Editing a minibinder against ribosome maturation factor RimM

The target was RimM from a Cytophagales bacterium: MLKHPHYFQLGRISRTHGLQGELVAILDTDKPNLYSKLDSFFLEINQKLAPHFIQKISIRGSEARILLEGINNVEQAAKFKGVEIFLPLEKLPKPNKDEFYFHDLIGCQLVDADRGILGNVEDVIDASAQKLLFFHYQGKEVLLPLVSEFVTEIDTESKILKTSVPDGLLELYMEEPKQRDKNLEK

The starting binder had 67 residues: MTRMEKIFLPFKFLYPEMSDSELFRYLARQFPEEAKEVPSEKEFFASIKEQIARNPKLKASLEAKKQ

This is the structural model for those sequences.
């Protein structure tokens, strides 16, 4: 049983570096350079993951030298020795970088495992760590994270995205306040 | 629902171990345009709680994720 089922361990903080709060992490990946522009990650503290923002990161081999926001001296940095580093599963390297561009998702039909056809992708909102599919479902705007938990298959050749959206989530978007809550259980 | 609420709710399913405050701050840095719609974190979290409470299936799905 995974302790953090939607995350993978990227590595571990091994030591501090210098007096200004830098950390050295050992990365558990055969492609460490894919993370050279990382702006945040999750740290396990007291068996709980919390996001931490990266001010500077540089990678050489399997070592990353990291300055976290808010960490300005070695005493603050030392508290992170031994702390494990996690990323959400959607940050795993894609098998082929030329497989598709996100604009190629526009126009793809969304087909949900439980609900059938949802609609077509109208836009992809591209944030630094997260991407959202924008579409209308039954006339209402939906912003769905482009992650493997929700988007289980991407086939840009046939223009089909298979989804698995949690029960209740899409139905919430269908509500007007106070006028539509009676329909949620049908 | 505001766009920030539409973003926040799906990510509660993805990151059930994060507090609402941690999750909001994480998402606000990534979606700053949408976060500008939120005048008060206190009001935002109250709205989220109300929407979950009015949705038994959603509430059950979120509680199952926290297990």
């Amino acid at each position: 049983m995974l302790k953090h089922p939607h995350y993978f361990q990227l590595g571990r903080i091994s030591r501090t570096h210098g007096l200004q709060g830098e950390l050295v992490a050992i990365l558990d990946t055969d492609k460490p350079n894919l993370y050279s522009k990382l702006d945040s990650f999750f740290l396990e503290i007291n068996q709980k993951l919390a996001p931490h923002f990266i001010q500077k990161i540089s990678i050489r081999g399997s070592e990353a030298r990291i300055l976290l926001e808010g960490i300005n001296n070695v005493e603050q940095a030392a508290k992170f020795k031994g702390v494990e580093i996690f990323l959400p599963l959607e940050k795993l390297p894609k098998p082929n970088k030329d497989e598709f561009y996100f604009h190629d998702l526009i126009g793809c039909q969304l087909v949900d495992a439980d609900r059938g056809i949802l609609g077509n992708v109208e836009d992809v909102i591209d944030a630094s760590a997260q991407k959202l599919l924008f579409f209308h479902y039954q006339g209402k705007e939906v912003l769905l994270p482009l992650v493997s938990e929700f988007v289980t298959e991407i086939d840009t050749e046939s223009k089909i995205l298979k989804t698995s959206v949690p029960d209740g989530l899409l139905e919430l978007y269908m509500e007007e306040p106070k006028q539509r809550d009676k329909n949620l259980e049908k | 629902m505001t766009r920030m609420e539409k973003i926040f709710l799906p990510f509660k399913f993805l990151y059930p171990e994060m507090s609402d405050s941690e999750l909001f701050r994480y998402l606000a840095r990534q979606f700053p345009e949408e976060a500008k719609e939120v005048p008060s974190e206190k009001e935002f979290f109250a709205s989220i709680k109300e929407q979950i409470a009015r949705n038994p299936k959603l509430k059950a799905s979120l509680e199952a994720k926290k297990q």

The site centered on a hydrophobic stretch of the target comprising Leu132, Leu143, Pro145, Phe150, Leu169 and Leu172, bordered by Glu141 and the Ala127 to Gln130 segment. The binder laid its first helix across this stretch, while its second helix reached toward target Pro51 and Phe53 and its fifth sat near target Asp167. All structures and outcomes here are a model's predictions, plausible but never checked by experiment.

The first variant was Phe11Tyr, in the binder's first helix, where phenylalanine packed against target Gln130, Leu132 and Pro145. Predicted binding was improved, and this became the working design. Tyrosine kept those contacts and added a hydrogen bond to Gln130, so its hydroxyl probably suited a spot where hydrophobic surface met a polar side chain.

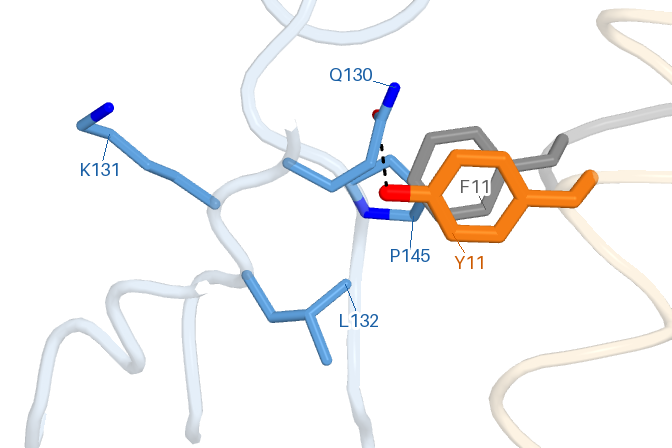
Phe11Tyr beside target Gln130, Leu132 and Pro145, with the old side chain in gray, the new one in orange and target residues in blue. Dashes in these pictures mark polar contacts in a single prediction; the discussion ignores those that don't recur across predictions.

Lys57Ser shortened a fifth-helix residue that rested against target Asp167. Predicted binding was essentially unchanged, and the edit was not kept. Serine still touched Asp167, suggesting that lysine's length and charge had added little.

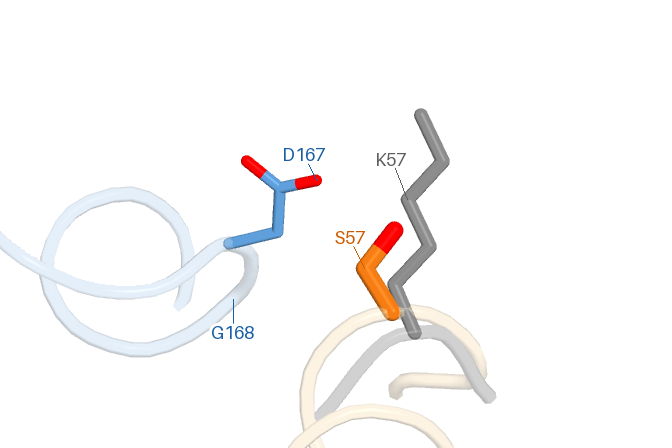
Lys57Ser with target Asp167 and Gly168.

Gln51Met altered the fourth helix, where glutamine lay against target Leu172. By the model, the variant was about as likely to bind as the working design, which stayed. Methionine held the same contact, while binder Leu9 lost its own with Leu172. A more hydrophobic side chain apparently brought no net gain.

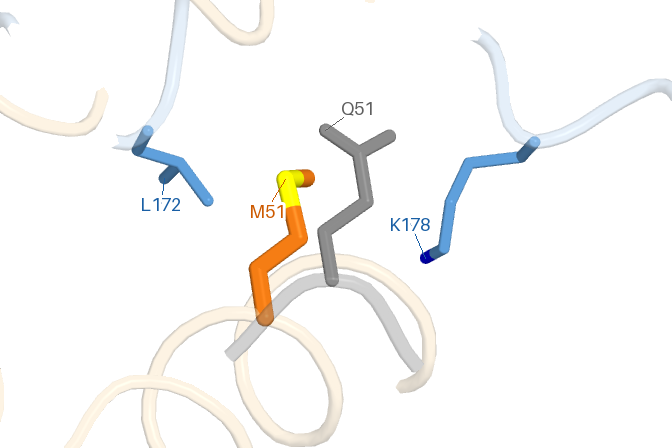
Gln51Met near target Leu172 and Lys178.

Gln51Val replaced the same glutamine, next to target Leu172, with a short, branched residue. This was expected neither to help nor to hurt, and was set aside. Valine also reached Leu172, so the position seemed tolerant of differing shape and polarity.

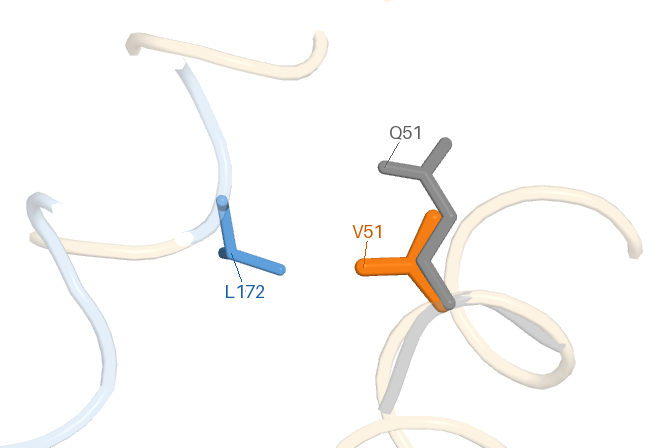
Gln51Val by target Leu172, with the old binder laid onto the new pose.

In the second helix, Arg29Tyr removed an arginine that packed on target Phe53 and formed a salt bridge with Glu69. Predicted binding stayed level, so arginine remained. Tyrosine kept the Phe53 contact and hydrogen-bonded to target Asp39, plausibly trading one polar interaction for another of similar worth.

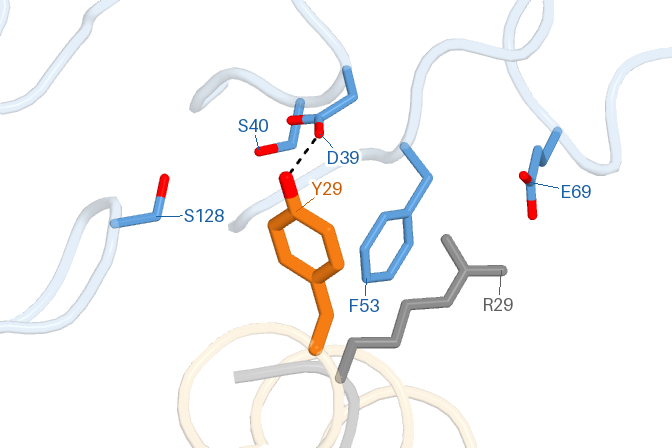
Arg29Tyr among target Asp39, Phe53 and Glu69.

Pro10Val + Phe13Lys + Gln30Met changed three binder positions together. Pro10 had touched target Pro145, Phe150 and Leu169, and Phe13 had touched Phe150 and Pro166. Gln30, in the second helix, had lain along target Ala129 and Gln130, hydrogen-bonding to the Ala129 backbone. Predicted binding was greatly reduced, and the variant was discarded. The model could not place the binder reliably, leaving no contacts to inspect. A charged lysine against hydrophobic surface was one possible cause, but no edit could be singled out.

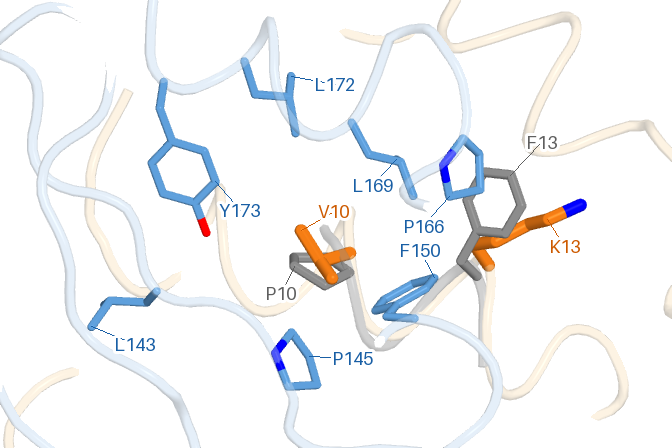
Pro10Val and Phe13Lys near target Pro145, Phe150, Pro166 and Leu169.

Leu58Met exchanged a fifth-helix leucine that sat on target Gly168 and Leu169. The model saw no real change in the likelihood of binding, and leucine stayed. Methionine also reached target Leu172, but binder Gln51 lost touch with that residue, so the packing may simply have been redistributed.

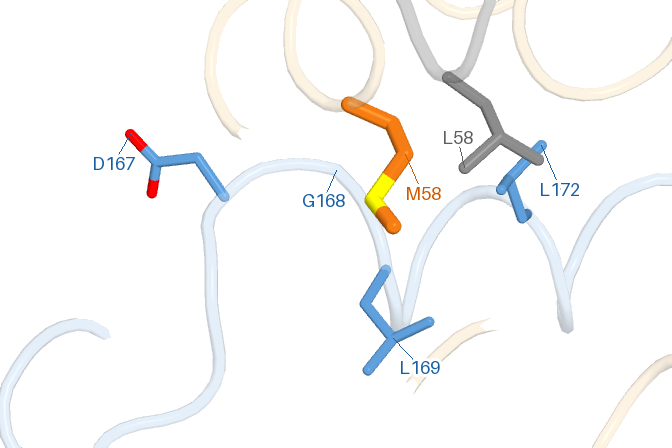
Leu58Met with target Gly168, Leu169 and Leu172.

Leu14Gly removed a first-helix side chain that nestled among target Pro145, Val147, Glu149 and Phe150. The edit was expected to hurt badly and was rejected. No dependable bound arrangement emerged. Glycine probably left a gap in the hydrophobic packing, and its flexibility may also have loosened the helix.

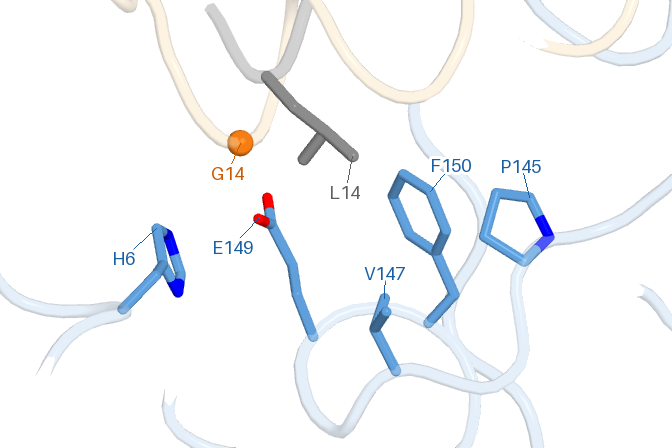
Leu14Gly beside target Pro145, Val147, Glu149 and Phe150.

Arg3Ser came at the start of the first helix, where arginine made a salt bridge with target Glu141 and leaned on Leu143. Predicted binding was reduced, so arginine was retained. Serine, short and uncharged, made no lasting contact with the target. Binder Lys6 took up a salt bridge with Glu141, which apparently did not compensate.

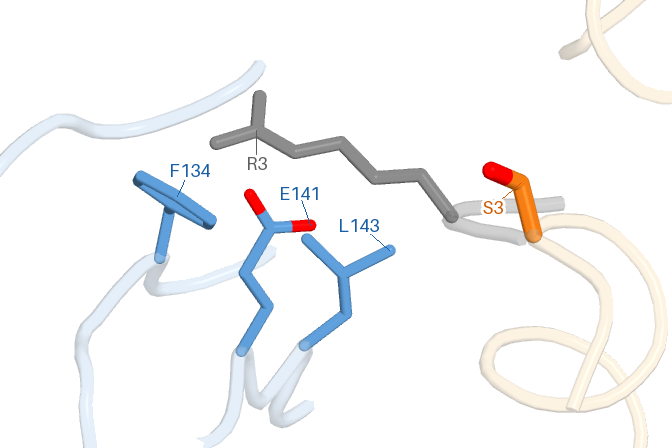
Arg3Ser near target Glu141 and Leu143.

Leu14Ile + Leu58Gln + Ser61Thr involved both the first and fifth helices. Leu14 had packed on target Pro145, Val147, Glu149 and Phe150, Leu58 had covered Gly168 and Leu169, and Ser61 had hydrogen-bonded to the Asp167 backbone. The variant was less likely to bind, by the model, and was dropped. Threonine preserved the hydrogen bond, but isoleucine no longer reached Glu149 and glutamine moved from Leu169 to Leu172. Binder Arg3 also lost its salt bridge. Poorer hydrophobic packing may have contributed, though the edits could not be separated.

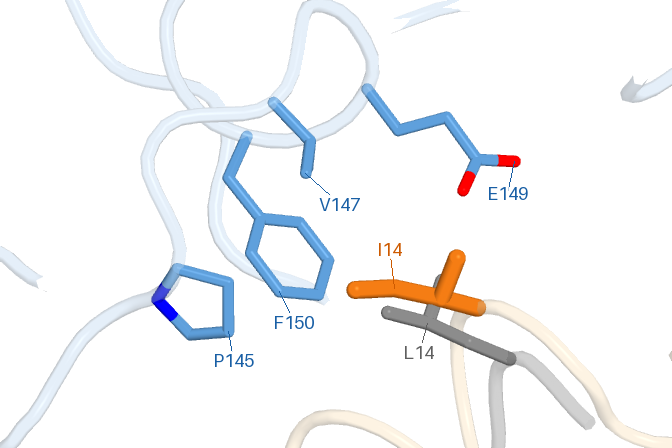
Leu14Ile with target Pro145, Val147, Glu149 and Phe150.

Met18Val lay in the loop after the first helix, where methionine touched target Pro51. Predicted binding was much the same, and the working design stood. Valine only grazed target Phe42, Leu49 and Pro51, suggesting that close packing here mattered little.

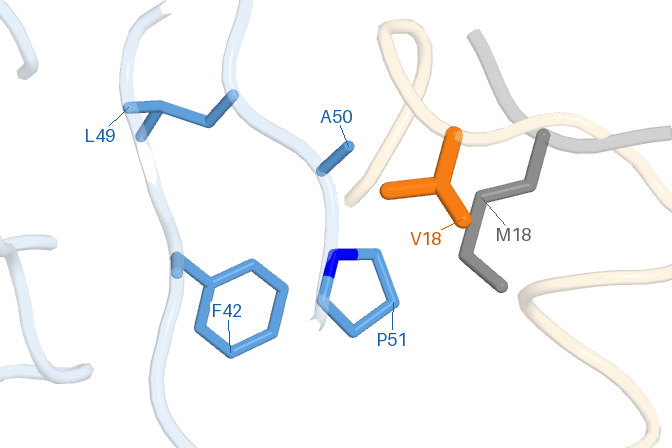
Met18Val near target Phe42, Leu49 and Pro51.

Arg3Gln returned to the binder arginine that paired with target Glu141 and packed on Leu143. This edit was expected to hurt and was not adopted. Glutamine only brushed both residues, and binder Lys6 again paired with Glu141. A longer polar side chain without the charge seemed an inadequate substitute.

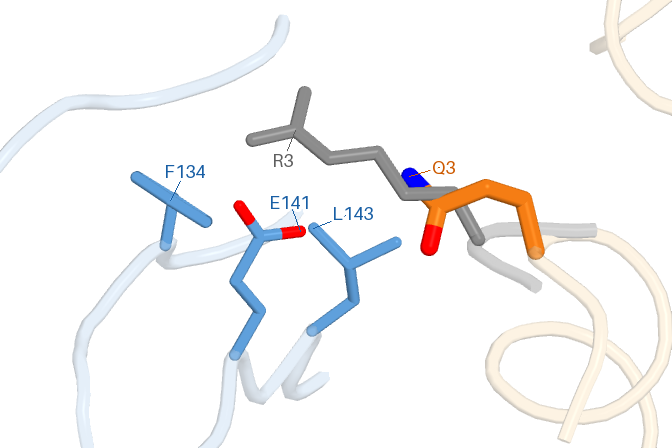
Arg3Gln beside target Glu141 and Leu143.

Phe13Tyr added a hydroxyl to the first-helix ring resting on target Phe150 and Pro166. The model rated the variant more likely to bind, and it became the working design, now carrying both tyrosines. Tyr13 kept the old contacts and also reached target Leu169. No new hydrogen bond appeared, so fuller packing was a possible reason, although phenylalanine had touched Leu169 in some earlier variants too.

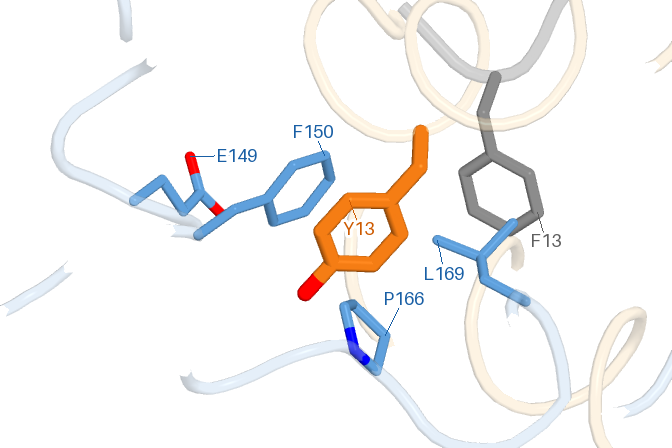
Phe13Tyr with target Phe150, Pro166 and Leu169.

Arg3Tyr put an aromatic ring in place of the arginine that engaged target Glu141 and Leu143. Predicted binding was reduced, and the edit was left behind. Tyrosine packed on target Leu132 and Leu143 but offered Glu141 no salt bridge. Serine, glutamine and tyrosine all lacked a positive charge, making its loss the simplest shared explanation.

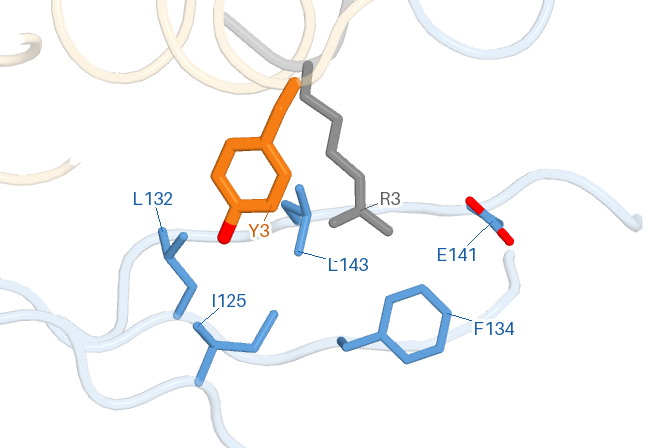
Arg3Tyr among target Leu132, Glu141 and Leu143.

Glu17Gln + Gln30Glu + Asn55Ile combined two loop edits with one in the second helix. Glu17 had scarcely reached target Tyr7, and Asn55 had only skimmed target Leu172. Gln30 had packed on target Ala129 and Gln130, with a hydrogen bond to the Ala129 backbone. Together the edits improved predicted binding, and all three entered the working design. Gln17 packed on target Lys48 and hydrogen-bonded to the Leu49 backbone, while Ile55 settled against target Glu171 and Leu172. Glu30 lay along target Ala127 to Gln130 and hydrogen-bonded to the backbone of Ser128, Ala129 and Gln130, as suits a carboxylate facing backbone NH groups. Any of these gains could have contributed.

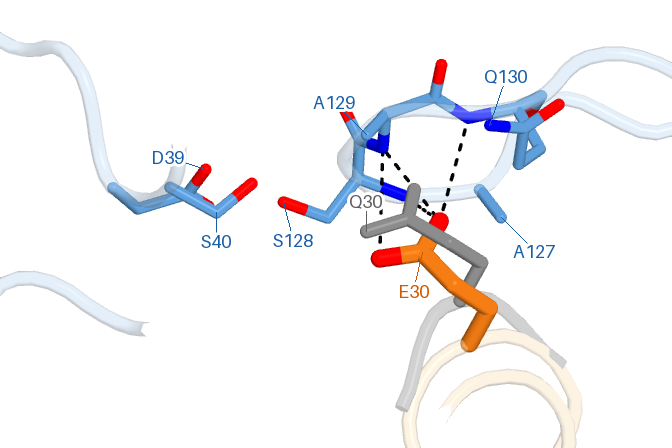
Gln30Glu beside target Ala127, Ser128, Ala129 and Gln130.

Pro10Ala altered the first-helix proline, which by then packed on target Pro145 and Phe150. Predicted binding was sharply reduced, so proline stayed. Alanine touched only Pro145, and binder Leu9 slipped off target Leu172. The proline ring probably filled this spot or set the helix's local shape, which might also account for part of the loss in the variant containing Pro10Val.

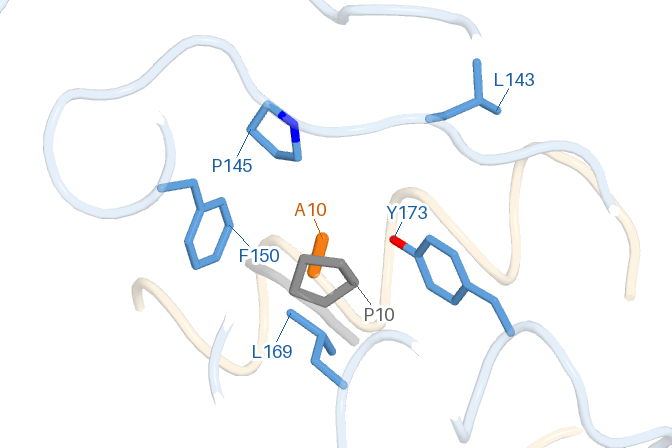
Pro10Ala near target Pro145 and Phe150.

The best design overall carried Phe11Tyr + Phe13Tyr + Glu17Gln + Gln30Glu + Asn55Ile. Its predicted binding was greatly improved over the start, and the model was confident in its interface.

Its sequence was: MTRMEKIFLPYKYLYPQMSDSELFRYLAREFPEEAKEVPSEKEFFASIKEQIARIPKLKASLEAKKQ

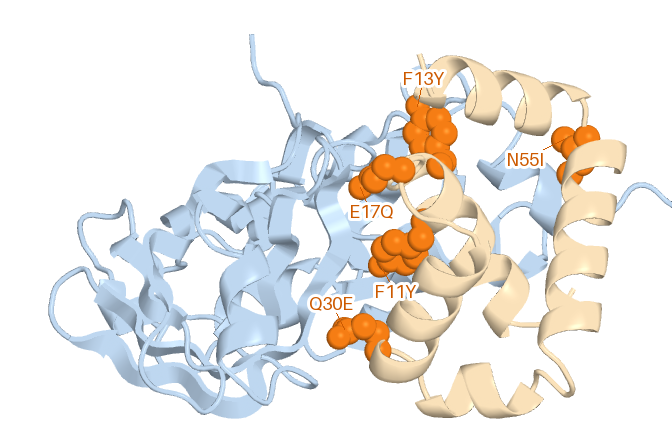
The final complex, with the target in pale blue, the binder in pale orange and the side chains that differ from the start as orange spheres.

For this target, the predictions favor an interface carried by the binder's first helix. They call for proline at binder position 10 and leucine at 14 against target Pro145 and Phe150, and for tyrosine at 11 and 13, the former bonding to target Gln130 and the latter covering Phe150, Pro166 and Leu169. At position 3 they favor arginine, long and positively charged, opposite target Glu141. Around this core they favor, as a set, Gln17 and Glu30 bonding to the target backbone and a hydrophobic Ile55 on target Leu172. Binder positions 18, 29, 51, 57 and 58 tolerated the single edits tried, with no predicted gain. The changes to avoid, by the model, are replacing Pro10, stripping the side chain from Leu14 and removing the charge of Arg3.